# Side-chain changes in a minibinder against a Natronorubrum BFN domain

The site on the BFN domain-containing protein from Natronorubrum posed a mixed chemical problem: exposed hydrophobic side chains and strand backbone lay among glycine-rich loops and charged residues. A binder had to cover the nonpolar surface while satisfying the polar groups beside it. All structures and binding effects described here were computed, not measured.

Target: MQASIDAVRVAGTPQGPVPVVVLEVADEDDVVPIFIGFNEATSIARGLEAEDIGRPLTHDLLLDVMEELGSRVDRVVVNEIKERSDGRGGTYIADLHVQTPRGETVIDCRPSDSLALAARTNVPIEITEDVFEDGRDESETFEQLEDIRTVTGEM

Starting 94-residue minibinder: PSRREKLEKVERMLELVDDMERALDNEGKTPMANILDINGYFMEARSAAFQIGLKLPEFPYEPDVSPKEQIGNWKEYLAALRAHLKRVQRRLRQ

The two are predicted to dock like this:
Amino acid sequence: MQASIDAVRVAGTPQGPVPVVVLEVADEDDVVPIFIGFNEATSIARGLEAEDIGRPLTHDLLLDVMEELGSRVDRVVVNEIKERSDGRGGTYIADLHVQTPRGETVIDCRPSDSLALAARTNVPIEITEDVFEDGRDESETFEQLEDIRTVTGEM
Amino acid sequence: PSRREKLEKVERMLELVDDMERALDNEGKTPMANILDINGYFMEARSAAFQIGLKLPEFPYEPDVSPKEQIGNWKEYLAALRAHLKRVQRRLRQ
């Protein structure tokens, strides 16, 4: 299923506010929220704005290294590994599809890192049907949450 | 704080754990909405713990997971928190 990054929101948790990236899904009203780390959330937000703030962040450096090695990201696929049979959702993973001089390869990574790369490169973001079925939520739930850019100041 | 004041806070925290478990199991809402609903209960429990100098178990926050798995992580944490609070309660009653 085709997806896009709608927003990076901040949700309250026992350990304080944590970021949630919200994926819009093509031809669907529901969204897919994914809990992520603050560093990765900041990186995603900066990638969406195409902001040049001087020195590259870690994800910028990663893309620079890939380019120097003659490689590029083609697309990202958010998938789920289910280790339980009790109807509990699984752990999200991402398949990073990379074109290399030796051909195409797939690198396993965190969804948050894959989305930070997709935000910078504008490559397609896909989610599996299992991710949508297990992770779909009403868009209204997230409209009341603050955007990460307002919590960390103007970016 | 007095021993009695500490006991009152621990007993209130045990009630808040019950409230959080009930909120996480609300089938009338989505998993993400249920997670958001526990924030008030947990913030009150943290405040009660701080007032009596009690350290809470760390929540093992896991990024890159489904909302359903995060509810499961919460339930495991709340069970550990309840066990911890019951141990504290026993010590304060001696």

Each mutant was built on the running best and compared with it. Residues belong to the binder unless labelled as the target's.

## 1. D64→T/S66→H

Loop residue D64 made backbone hydrogen bonds with target F35 and Y92 and also bonded to target S112, while S66 rested on target Y92. D64→T/S66→H left the binder's predicted hold looser and was dropped. No reliable pose emerged, so contacts could not explain the loss.

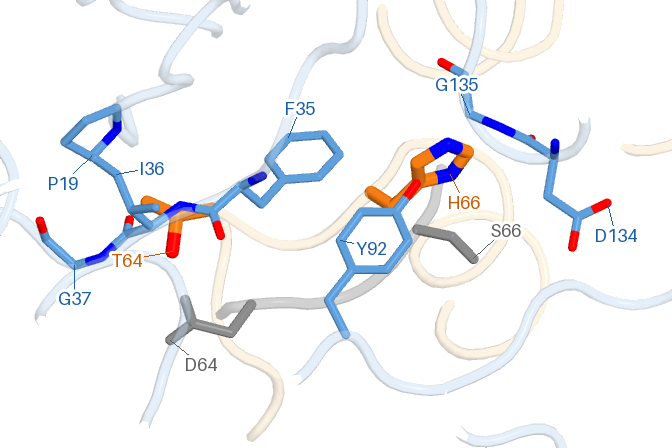
D64→T/S66→H overlaid on the earlier pose near target F35 and Y92, with old side chains gray, new ones orange and target residues blue. Dashes in these pictures mark polar contacts in a single prediction; the text counts only contacts that most of the models share.

## 2. P63→E/S66→T

In the same loop, P63 contacted target I36, and S66 target Y92. P63→E/S66→T was likely a wash and was not kept. T66 bonded to target G90, but E63 approached the like-charged target E40 and D64 lost its bonds to target S112, so the effects may have cancelled.

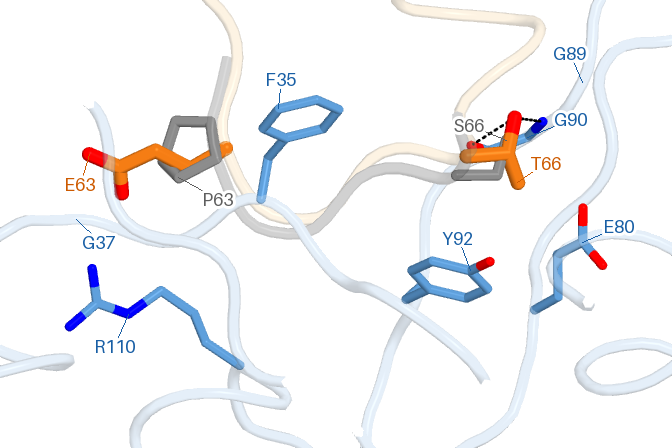
P63→E/S66→T with target G37, G90 and Y92.

## 3. Y61→L/W74→Y

Loop residue Y61 covered target V18 and F35 and bonded to the target I36 backbone; W74, in helix 3, lay against target P14. With Y61→L/W74→Y, predicted affinity stayed about level, and the starting design remained. L61 kept the nonpolar contacts without the hydrogen bond. Y74 only grazed target P14, but I38 and F59 moved against that proline, perhaps compensating.

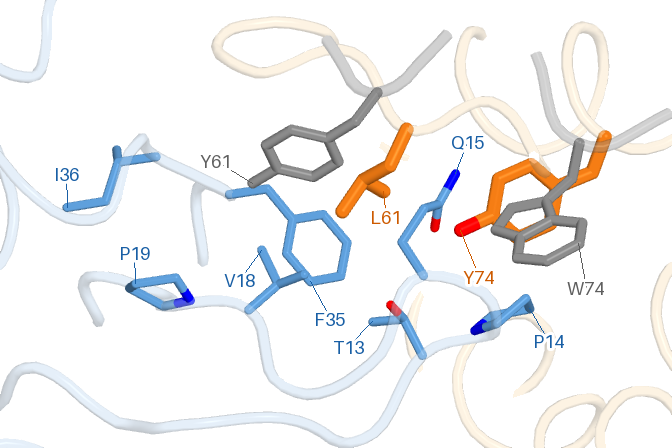
Y61→L/W74→Y with target P14, V18 and F35.

## 4. M32→I/I35→V

In helix 2, M32 touched target F35, T141 and F142 and bonded through its backbone to target D137; I35 also met target F35. On this prediction, M32→I/I35→V made binding weaker, and it was discarded. I32 gained target P33 but lost target T141 and D137, while V35 made no lasting contact. These shorter side chains may have lacked reach.

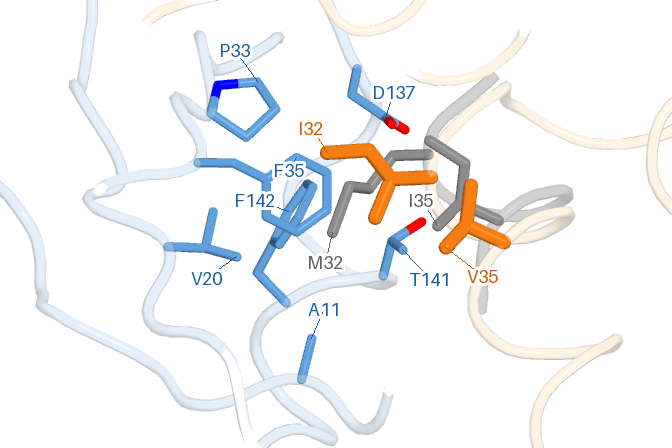
M32→I/I35→V with target P33, F35, T141 and F142.

## 5. T30→S/P67→V

Loop residue T30 hydrogen-bonded to target D137, and P67, in helix 3, touched target P33. Incorporating T30→S/P67→V was predicted to boost affinity, and this mutant became the running best. S30 bonded to target D137 and T141 and contacted target E138, while V67 spanned target P33 and F35. Either the polar or the nonpolar additions could have been responsible.

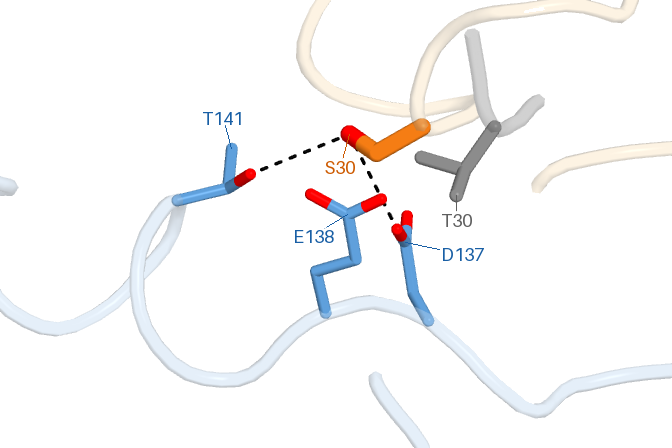
T30→S with target D137, E138 and T141.

## 6. V65→L/G72→L

Loop residue V65 brushed target I34, F35 and Y92; G72, in helix 3, had no stable partner. V65→L/G72→L loosened the modelled hold and was dropped. L65 met target T91, L72 skimmed target R88, and D64 lost its bond to the target S112 backbone, suggesting that added bulk disturbed the loop.

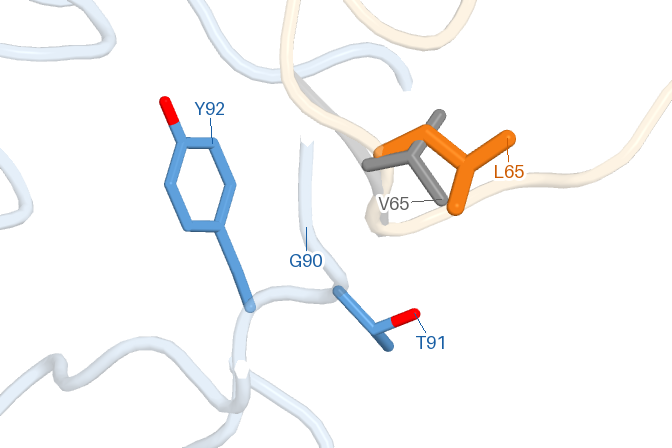
V65→L with target G90, T91 and Y92.

## 7. P31→S/L36→T

In helix 2, P31 rested on target D137, and L36 lightly touched target G12, T141 and L145. P31→S/L36→T was a predicted setback and was not kept. Both new residues made only marginal contact. Losing proline's rigidity or leucine's nonpolar surface may have mattered.

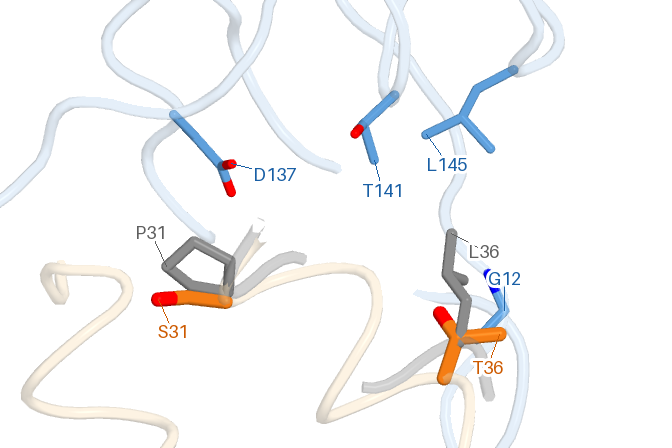
P31→S/L36→T with target G12, D137, T141 and L145.

## 8. Q70→A/E76→D

In helix 3, Q70 lay against target F35, while E76 had no persistent contact in the running best. With Q70→A/E76→D, affinity was expected to decrease, and the pair was dropped. A70 still touched target F35, and D76 formed a salt bridge with target R88. That bridge possibly could not offset the smaller side chain at 70 and F59's lost backbone bond to target Q15.

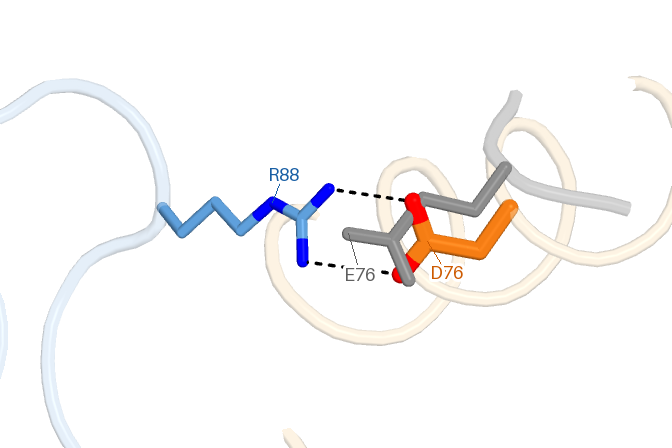
E76→D with target R88.

## 9. V65→L/S66→D

V65 grazed target I34, F35 and Y92, and S66 rested on the last of these. On this prediction, V65→L/S66→D made binding much weaker, and it was discarded. L65 made little contact. D66 bonded to target G90 but sat near target E80 and D134, so charge repulsion plausibly added to any cost of the leucine.

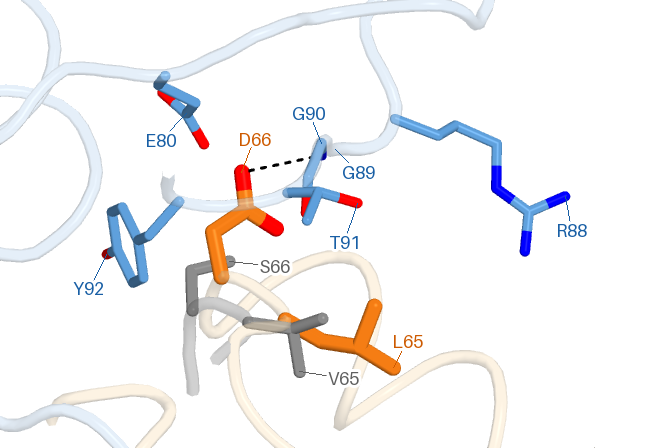
V65→L/S66→D with target E80, G90 and Y92.

## 10. F59→T/E69→L

Loop residue F59 touched target Q15 and bonded to it through the backbone; E69, in helix 3, skimmed target R88 and G89. Incorporating F59→T/E69→L scarcely altered computed affinity, and the running best stood. T59 kept the contact without the bond, while L69 gained a backbone bond with target R88 and touched target G90, perhaps an even trade.

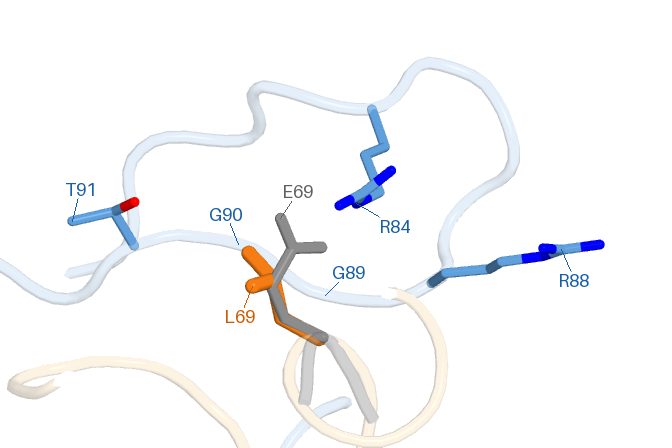
E69→L with target R88, G89 and G90.

## 11. D64→Q/E69→G

D64 bonded to the backbones of target F35, Y92 and S112 and touched target R110 and P111; E69 brushed target R88 and G89. D64→Q/E69→G left the predicted hold far tighter, giving a new running best. Q64 kept aspartate's contacts and added a bond to the target S112 side chain, while the G69 backbone bonded to target R84. A longer, neutral amide may have suited this site, although glycine could also have contributed.

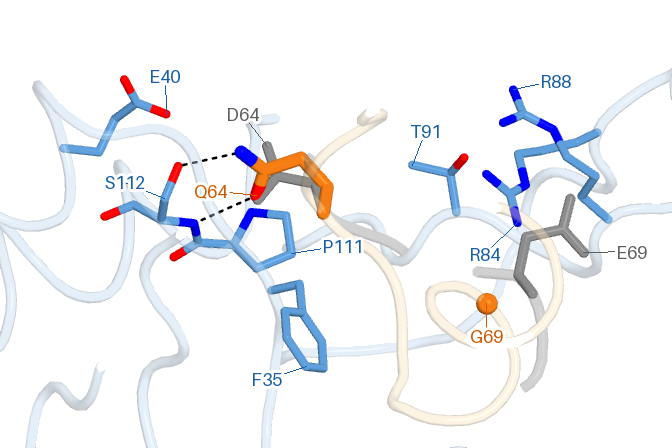
D64→Q/E69→G with target F35, R84, P111 and S112.

## 12. R46→E/Y61→H

R46, in helix 2, grazed target T13 and P14; Y61 covered target V18, F35 and I36. R46→E/Y61→H was likely a major setback and was dropped. E46 remained peripheral, and H61 held no stable contact. The smaller, more polar ring probably left the hydrophobic patch uncovered, though the charge reversal was not tested separately.

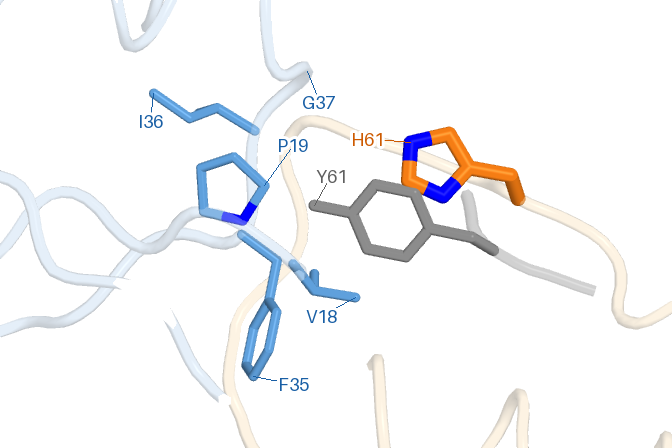
Y61→H with target V18, F35 and I36.

## 13. V65→I/V67→P

V65 now paired backbones with target F35, and V67 touched target P33 and F35. With V65→I/V67→P, predicted affinity fell sharply, and the mutant was discarded. I65 lost the pairing, and P67 met target G135 instead of valine's partners. Proline's constrained backbone may have displaced the adjoining loop.

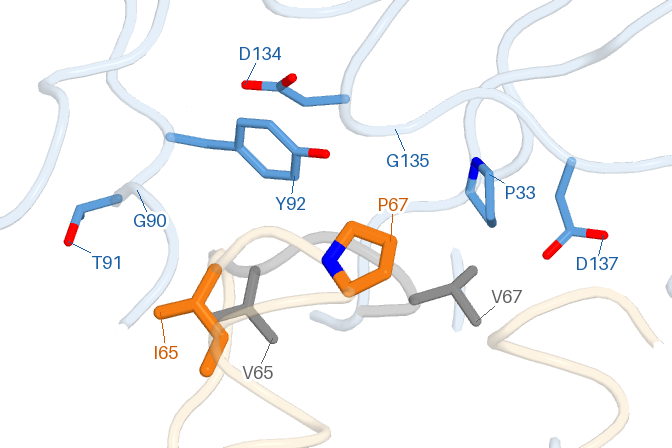
V65→I/V67→P with target P33, Y92 and G135.

## 14. R46→Q/E58→D

R46 lightly touched target T13 and P14, and loop residue E58 skimmed target Q15. On this prediction, R46→Q/E58→D made binding weaker, and it was not kept. Both replacements stayed marginal. G69 lost its bond to target R84, but local contacts offered no clear explanation.

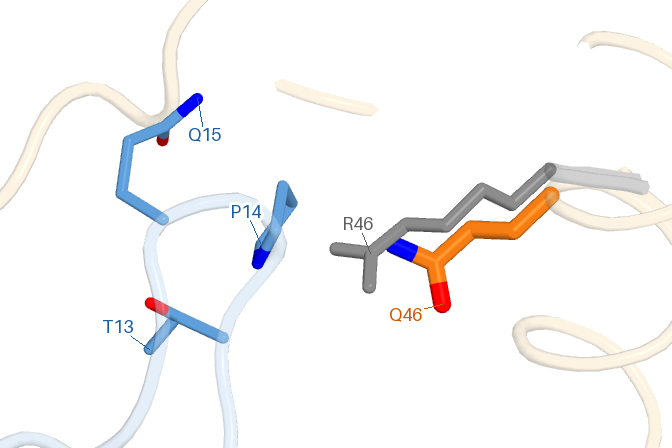
R46→Q with target T13, P14 and Q15.

## 15. D25→E/Q64→D

D25, in helix 1, had no lasting contact; Q64 bonded to target F35, Y92 and S112. Incorporating D25→E/Q64→D was predicted to reduce affinity greatly, and the pair was dropped. D64 retained glutamine's contacts, but G69 and N73 lost their bonds to target R84. Because E25 also lay off the interface, the shorter, charged side chain at 64 was the likelier cause.

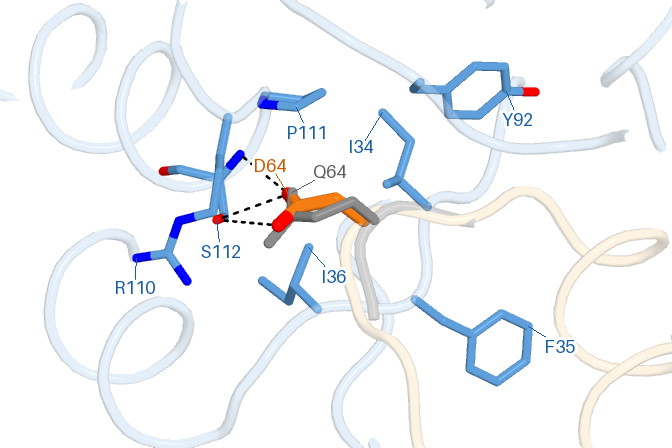
Q64→D with target F35, Y92, R110 and S112.

## 16. L36→N/R46→A

L36 rested on target T141, and R46 brushed target T13 and P14. L36→N/R46→A left the modelled hold about as it was, and the running best stood. N36 made only faint contact and A46 none that persisted, suggesting that neither original side chain was essential.

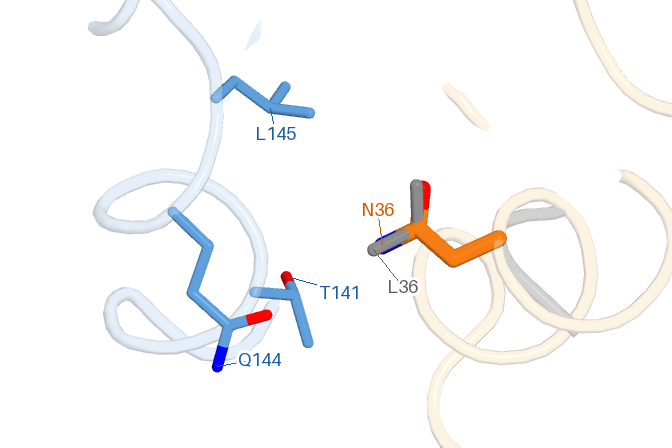
L36→N with target T141, Q144 and L145.

## 17. V65→I/V67→A

V65 bonded to the target F35 backbone, and V67 spanned target P33 and F35. V65→I/V67→A was a predicted setback and was discarded. I65 kept the bond this time, whereas A67 hardly reached either partner, pointing to lost nonpolar contact as a possible cause.

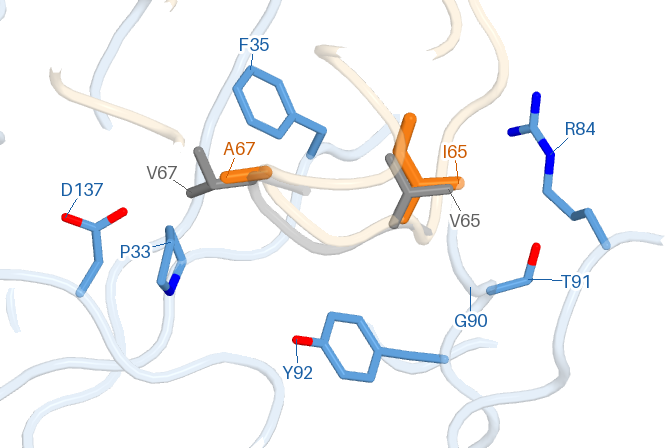
V65→I/V67→A with target P33, F35 and D137.

## 18. I38→A/Q70→M

I38, in helix 2, had no stable contact by now, and Q70 lay against target F35. With I38→A/Q70→M, affinity was expected to increase, and both changes were kept. A38 stayed off the interface, while M70, joined by V65, pressed against target F35. Methionine probably suited the aromatic ring better than a polar amide, though an indirect effect of A38 remained possible.

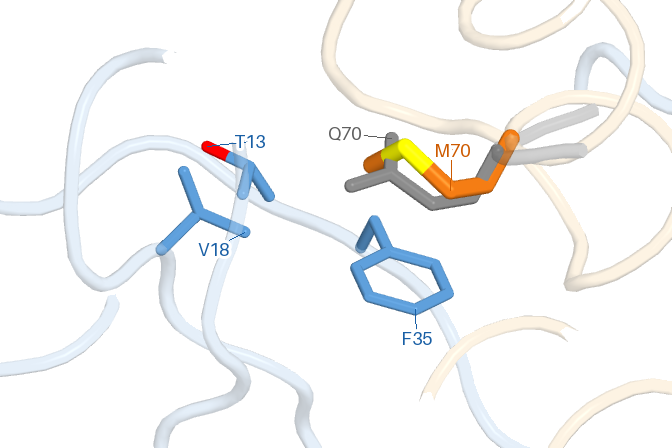
Q70→M with target T13, V18 and F35.

## The final design and what the predictions favored

Mutant 18 was the overall best, with far better predicted binding than the start. It carried T30→S/I38→A/D64→Q/P67→V/E69→G/Q70→M.

Final sequence: PSRREKLEKVERMLELVDDMERALDNEGKSPMANILDANGYFMEARSAAFQIGLKLPEFPYEPQVSVKGMIGNWKEYLAALRAHLKRVQRRLRQ

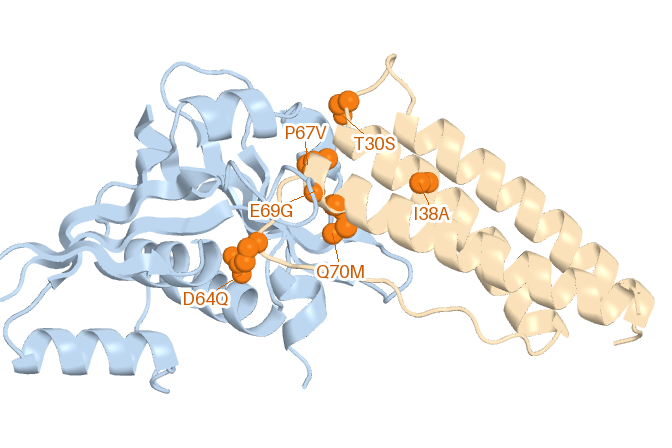
The final complex, with the target pale blue, the binder pale orange and side chains that differ from the start as orange spheres.

The predictions favored a loop hydrogen-bonded to the target backbone and surrounded by nonpolar contacts. Q64, V65 and S66 supplied the pairing with target F35, G90 and Y92. The preferred residues were neutral glutamine at 64, valine at 65 and a small, uncharged hydroxyl residue at 66, with glycine nearby at 69.

Around target F35, the models favored methionine at 32 and 70 and tyrosine at 61, where leucine appeared tolerable. V67 covered target P33, the aromatic F42, F59, W74 and Y77 surrounded target P14, and the S30 hydroxyl met target D137.

The predictions argued against aspartate at 64 or 66, histidine at 61, larger side chains at 65, proline or alanine at 67, and shorter ones at 32 and 35. Because changes were always made in pairs, each single-position preference remained an inference.